User: The target is an ArsR family transcriptional regulator from Desulfovibrionaceae: MKNRTLDALQGACRRAVILRFLSEDPDHAMETRLLRSALKAVSYGVPLRQVNEDAAWLELRGLVACENAEDMLIVRITRRGLDVVAGDETVDGVERSYMEM

The starting binder is a nanobody: QVQLQESGGGLVQPGGSLRLSCAASGRLFGVLSDSWFRQAPGKEREFVAVAFYLFGVEFYADSVQGRFTVSRDDAKNTVYLQMNSLKPEDTAVYYCAIVDRLPSGRTETYWGQGTQVTVSA

Predicted starting complex, target first:
């Protein structure tokens, strides 16, 4: 999927990577501080606030469900989110070509 | 279908080492991750370690960081958890999990039956 602005492309790729990490977790869920560490390890290091914003963005579109547990935010991938990772559905703002890699 | 079998648990003194194995029987198509969890009696299952294969990264719970290491032998469809400097608080049933990507593109998670690790004098 072509994207002309660097910020939009970076966001689309980062959200795709978030969905992939969640899909590869055996509980299909990760706390956002762990997600931040995972993102940093693959060169998508961002502040925790950005991870929280991405999780909210994904939840608004039904790709994840977010749960508060005390002072932790837990992000769980939904069936629709799994369909996006599998390539059965596309969503503007989530990079498809990166997931095929 | 795919079944996971843990082994290598047992009784060990504090400071000792154990290596847990998790052997998969059946056909795996494209393993995405392997994980280890543990559960002590009366406690909730807790995360111990995970390796994400395509990204090439590993994560460990703070309580085991620097003491435990995950590894694998693809030829044997077996994953390992090396546990060093064991402490009484590591006492638990240890479970492995593997996430596999099927030809359909969907993922399937398999869990082992668990192996007991007991650390006591």
């Amino acid at each position: 999927m072509k994207n002309r602005t660097l910020d939009a492309l970076q966001g689309a790729c980062r959200r795709a990577v978030i969905l992939r990490f969640l899909s590869e977790d055996p509980d299909h869920a990760m706390e956002t501080r762990l997600l931040r560490s995972a993102l940093k390890a693959v060169s998508y290091g961002v502040p925790l606030r950005q991870v929280n914003e991405d999780a909210a963005w994904l939840e608004l579109r039904g790709l994840v469900a977010c749960e508060n547990a005390e002072d932790m935010l837990i992000v769980r991938i939904t069936r629709r989110g799994l369909d996006v990772v599998a390539g059965d559905e596309t969503v503007d703002g989530v990079e498809r070509s990166y997931m095929e890699m | 279908q795919v079944q996971l079998q843990e082994s290598g648990g047992g009784l060990v003194q504090p400071g000792g080492s154990l290596r847990l194995s998790c052997a998969a029987s059946g056909r795996l198509f494209g393993v995405l991750s392997d994980s280890w969890f543990r559960q002590a009696p009366g406690k909730e299952r807790e995360f111990v370690a995970v390796a994400f294969y395509l990204f090439g990264v590993e994560f460990y719970a703070d309580s085991v960081q620097g003491r435990f290491t995950v590894s694998r032998d693809d030829a044997k469809n077996t994953v390992y958890l090396q546990m060093n400097s064991l402490k009484p608080e590591d006492t638990a049933v240890y479970y492995c999990a593997i996430v596999d990507r099927l030809p359909s593109g969907r993922t399937e998670t398999y869990w082992g039956q668990g192996t007991q690790v007991t650390v006591s004098a």

What is the site like?

Advisor: It combines helical surface, including target R20, F21, E24, A41, R79 and D83, with loop residues such as D25 to H28. Every structure and binding verdict here is computed, not measured. Numbering is sequential along each chain, with no antibody scheme. Each variant is a mutation of the incumbent, the best binder so far. Initially that is the starting nanobody, which has no reliable modelled pose.

User: Rate V57K as a modification to binding.

Advisor: Harmful, the predictions say. A small, branched CDR2 side chain becomes long and positively charged. Neither version docks convincingly, so no contact explains the drop.

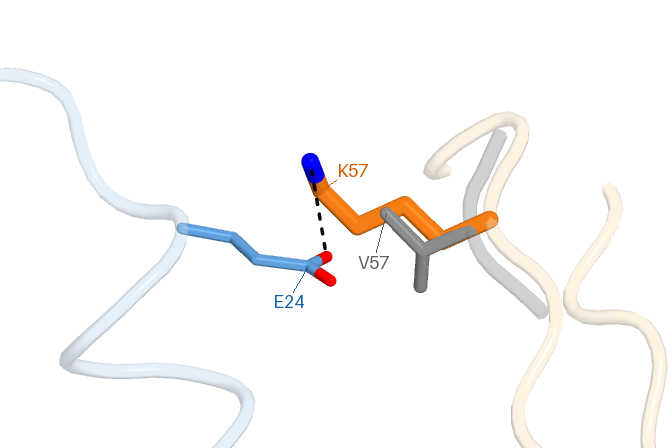
V57K near target E24, with the old binder laid onto the new pose; in close-ups the old side chain is gray, the new one orange and target residues blue. The close-ups each come from a single predicted structure, whose polar contacts are dashed; some don't hold up in repeat predictions, and the text doesn't count them.

User: Is V99D a gain-of-affinity mutation?

Advisor: No, predicted affinity falls. This CDR3 position trades a hydrophobic side chain for an acid, which is costly to bury, but the pose stays too uncertain to blame burial.

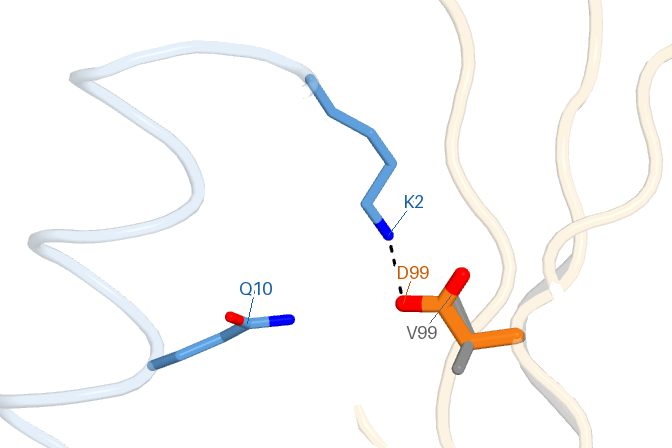
V99D with target K2 and Q10, the old binder laid onto the new pose.

User: In short, what is the expected effect of L32Y?

Advisor: It is expected to diminish binding. Tyrosine brings a larger ring and a hydroxyl to CDR1, without giving the nanobody a settled place on the target.

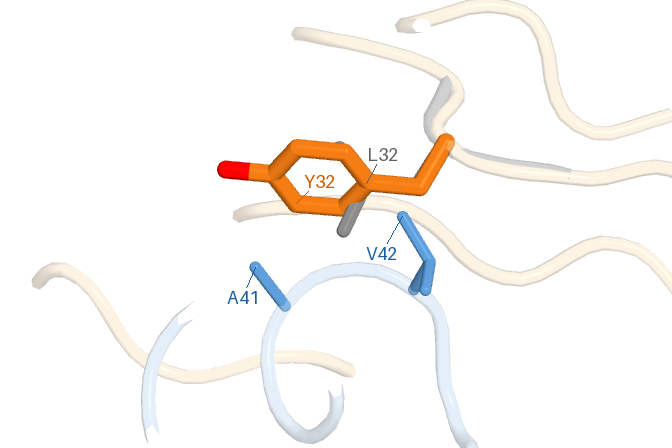
L32Y with target A41 and V42, the old binder laid onto the new pose.

User: Does F59N improve binding?

Advisor: No, modelled binding gets worse. CDR2 gives up an aromatic ring for a small polar amide. There is no trustworthy pose from which to read the cause.

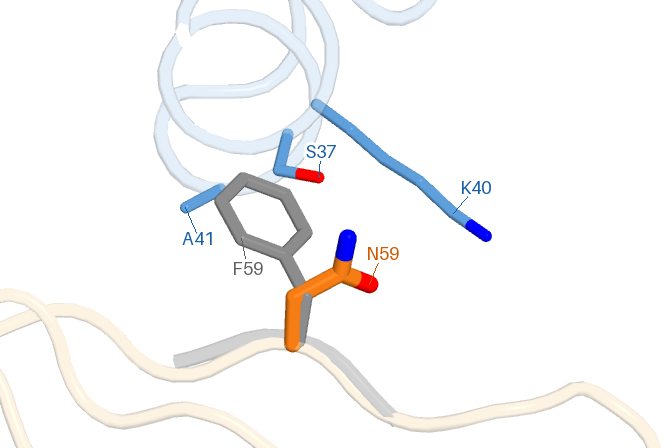
F59N with target S37, K40 and A41, the old binder laid onto the new pose.

User: Does F59E confer improved recognition of the target?

Advisor: No, predicted recognition worsens. A negative charge also fails to replace the ring, and placement remains uncertain.

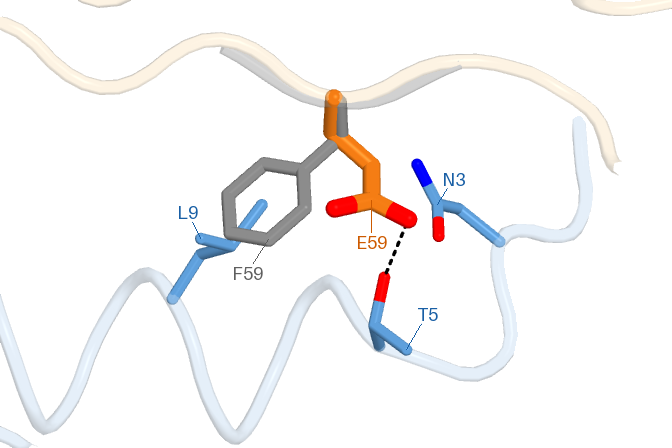
F59E with target N3, T5 and L9, the old binder laid onto the new pose.

User: Does F55L damage the interface?

Advisor: Yes, binding is predicted to suffer. Leucine keeps this CDR2 position hydrophobic but lacks the flat aromatic face. That may matter, though neither model supplies dependable contacts.

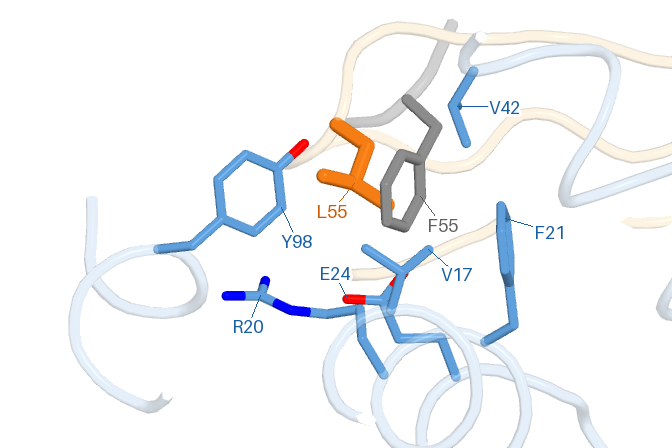
F55L with target V17, R20, F21, E24, V42 and Y98.

User: How does F52I rate?

Advisor: Most likely harmful, as computed. Another CDR2 ring becomes aliphatic, this time branching close to the backbone. The docking is still unresolved.

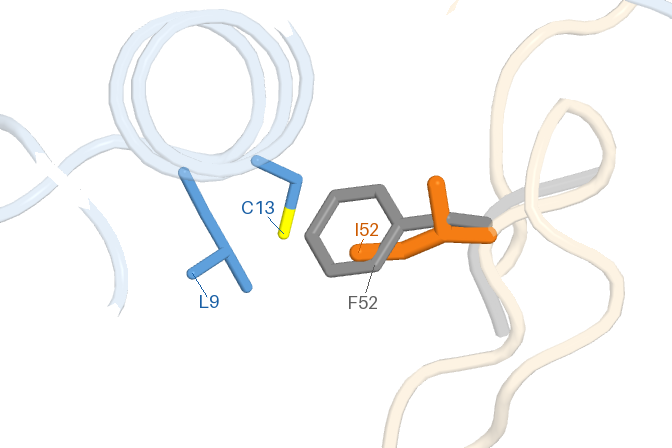
F52I with target L9 and C13, the old binder laid onto the new pose.

User: Does F52N bring a gain in affinity?

Advisor: No, it lowers predicted affinity. Both a polar and a hydrophobic replacement now trail phenylalanine here, although neither has a pose that shows why.

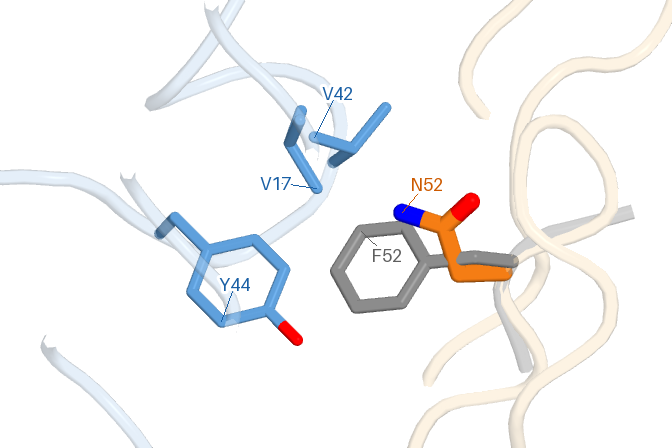
F52N with target V17, V42 and Y44, the old binder laid onto the new pose.

User: What effect is expected from F59W?

Advisor: Weaker binding is expected. Tryptophan is aromatic but bulkier, so simply having a ring seems insufficient. No credible binding mode emerges.

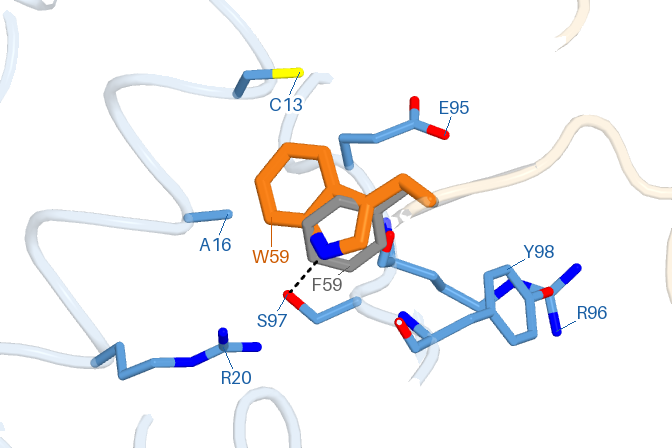
F59W with target C13, A16, R20 and E95 to Y98, the old binder laid onto the new pose.

User: Is binding better with F55M?

Advisor: No, it is predicted to be worse. Flexible methionine, like leucine, offers hydrophobicity without a ring, and leaves the pose in doubt. The starting nanobody remains the incumbent.

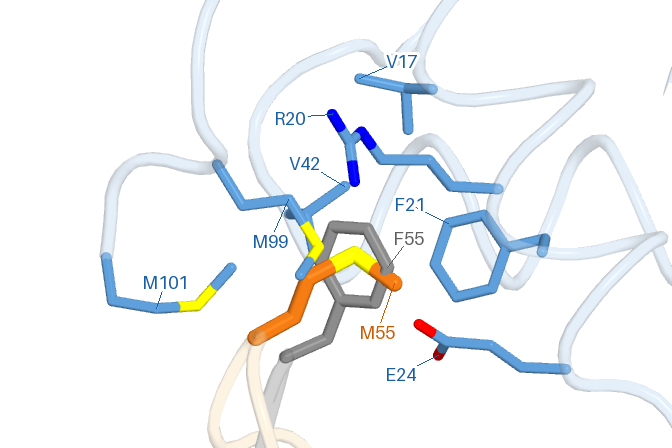
F55M with target V17, R20, F21, E24, V42, M99 and M101.

User: Does T109S improve recognition?

Advisor: Yes, predicted recognition improves, and this variant becomes the incumbent. The nanobody now has a credible pose, in which CDR3 residue S109 rests against target P26 and hydrogen-bonds to its backbone. Serine keeps threonine's hydroxyl but drops its methyl, which perhaps lets it approach the target loop more closely. Without a reliable threonine pose, that remains an inference.

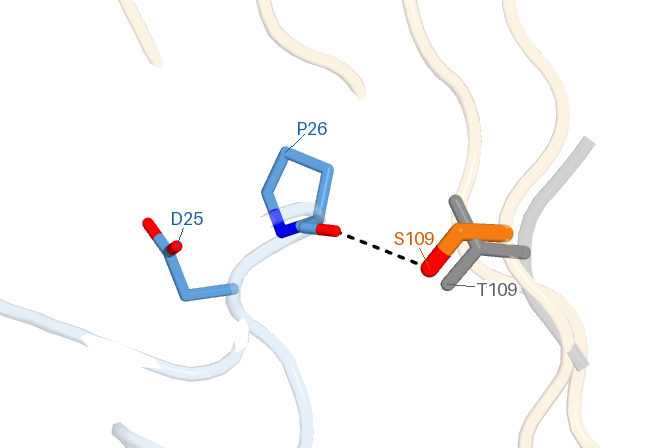
T109S with target D25 and P26.

User: Does T107P harm the interface?

Advisor: No, it is predicted to benefit binding. In CDR3, T107 hydrogen-bonds to target H28, whereas proline packs against that histidine. Binder framework residue W111 also gains contact with target D27. Proline restricts the backbone and may hold CDR3 in a shape that suits this surface, outweighing the lost bond. The incumbent is now T107P/T109S.

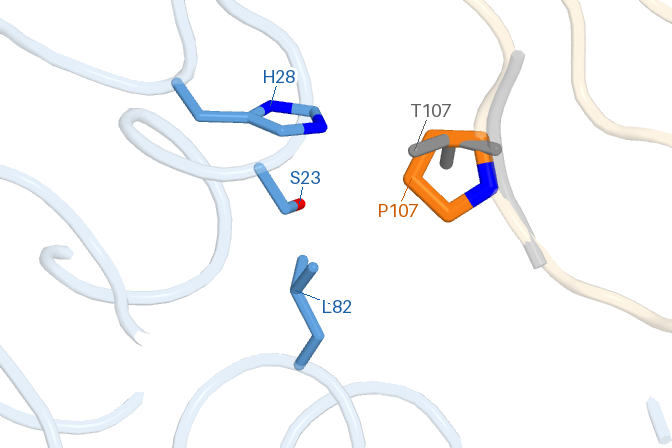
T107P with target S23, H28 and L82.

User: Rate F55Y for binding.

Advisor: Very harmful, by prediction. F55 nestles among target V17, R20, F21, E24 and V42, and tyrosine keeps only R20, F21 and V42. Further away, binder P107 loses its contact with target H28, and binder R106 moves away from the like charge of target R79. The hydroxyl probably fits this largely hydrophobic spot poorly and shifts the binder. Together with the leucine and methionine results, this suggests a preference for an unsubstituted ring.

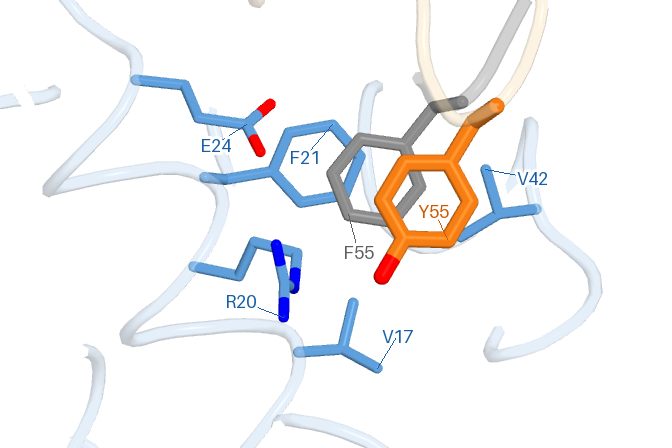
F55Y with target V17, R20, F21, E24 and V42.

User: Does F59Y raise affinity?

Advisor: No, predicted affinity drops sharply. F59 lies against target L34, S37, A38 and A41, and with tyrosine the pose is no longer reliable. Those mostly small, nonpolar side chains may let a phenyl ring sit close to the helix, with little room for additions. A need for both that size and that nonpolar character would also fit the asparagine, glutamate and tryptophan results.

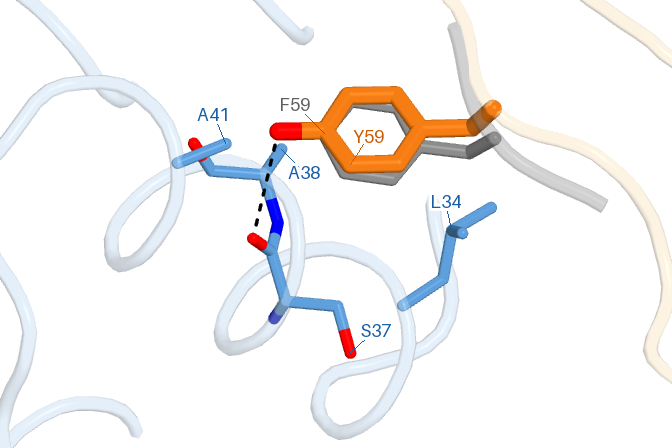
F59Y with target L34, S37, A38 and A41.

User: Briefly, what should F55R do to binding?

Advisor: It is expected to diminish binding greatly, and the model no longer settles on a pose. Although target E24 could pair with arginine, the same spot holds positive R20 and hydrophobic V17, F21 and V42. Lost ring packing and an awkwardly placed charge plausibly both contribute.

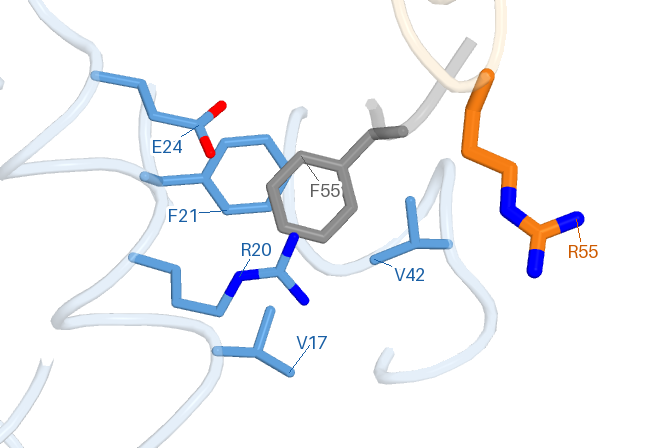
F55R with target V17, R20, F21, E24 and V42, the variant laid onto the earlier design's pose.

User: Does P107V improve binding?

Advisor: No, computed binding is worse. Valine still touches target H28, but the neighbouring binder residue R106 loses its salt bridge to target D83. Proline outperforms both threonine and valine, which supports the idea that it helps by shaping the loop. The incumbent keeps P107.

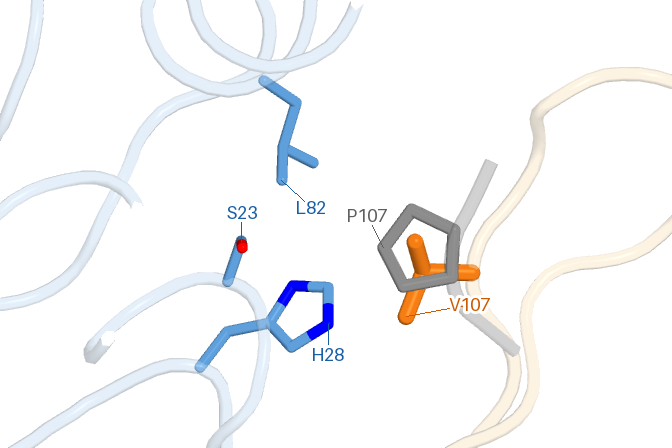
P107V with target S23, H28 and L82.

User: Is the target better recognised with R106Y?

Advisor: Yes, predicted recognition improves greatly. In CDR3, R106 forms salt bridges with target D83 and D88, but sits close to positive R79. Tyrosine packs against target R79, L82, D83 and A86, and hydrogen-bonds to both aspartates. The likely advantage is that it keeps both polar partners, removes the repulsion and adds a broad packing surface. This variant becomes the incumbent.

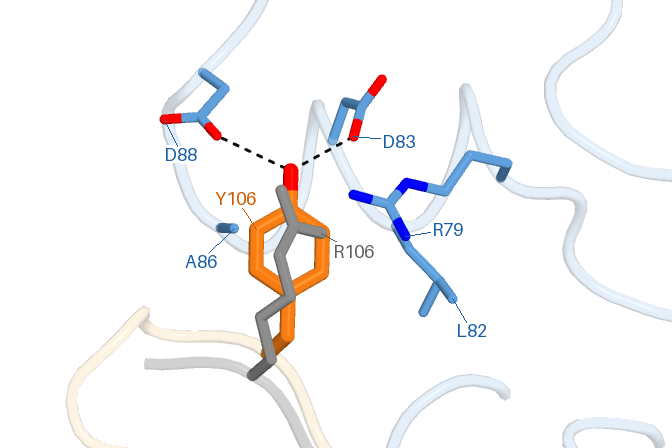
R106Y with target R79, L82, D83, A86 and D88.

User: Does F52Q damage the interface?

Advisor: Yes, predicted binding suffers badly. F52 packs against target F21 and E24, while the glutamine variant has no dependable pose. As isoleucine and asparagine also fall short, the flat ring probably matters for covering the target's phenylalanine and the carbon portion of its glutamate.

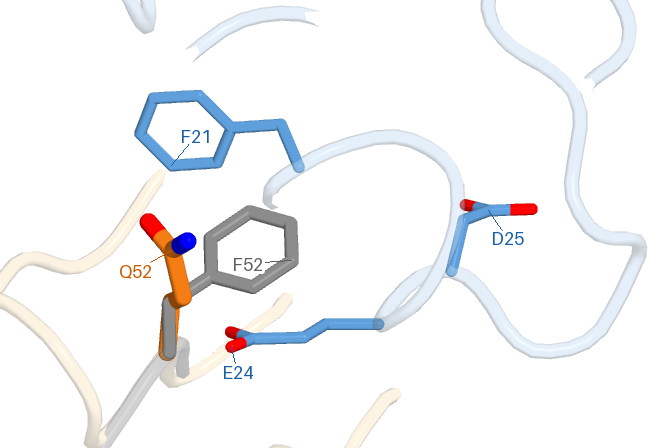
F52Q with target F21, E24 and D25, the variant laid onto the earlier design's pose.

User: Which design comes out best overall?

Advisor: R106Y/T107P/T109S, which is predicted to bind far better than the start and has a confidently modelled interface: QVQLQESGGGLVQPGGSLRLSCAASGRLFGVLSDSWFRQAPGKEREFVAVAFYLFGVEFYADSVQGRFTVSRDDAKNTVYLQMNSLKPEDTAVYYCAIVDRLPSGYPESYWGQGTQVTVSA

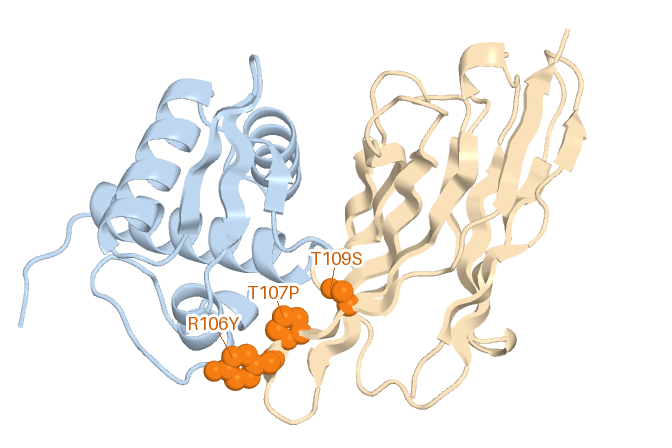
The whole final complex, with the target pale blue, the binder pale orange and side chains that differ from the start as orange spheres.

User: What does this target want from a binder?

Advisor: The predictions favor three phenylalanines in CDR2: F52 against target F21 and E24, F55 among target V17, R20, F21, E24 and V42, and F59 along target S37, A38 and A41. Every replacement tried at these positions lowers predicted binding, even tyrosine at 55 and 59.

In CDR3, they favor a neutral ring with a hydrogen-bond donor at 106, where Y106 covers target R79, L82 and A86 and reaches D83 and D88. They favor rigid proline at 107, against target S23, H28 and L82, and a small hydroxyl side chain at 109 for the backbone of target P26.

That target proline is also surrounded by binder S35, F37, A97, V99 and W111, while binder R45 forms a salt bridge with target D27. Of these, only V99 is tested. In the final model, binder L32, V57 and V99 pack against target E24, A41 and the E24/P26 pair respectively. This hints at why added bulk or charge there fares poorly, although those variants lack reliable poses.

The predictions argue against trading away the CDR2 rings, putting charges into hydrophobic contacts, or placing a positive side chain beside target R79. A hydroxyl appears useful where a polar partner awaits it, and costly on a ring that already fits snugly.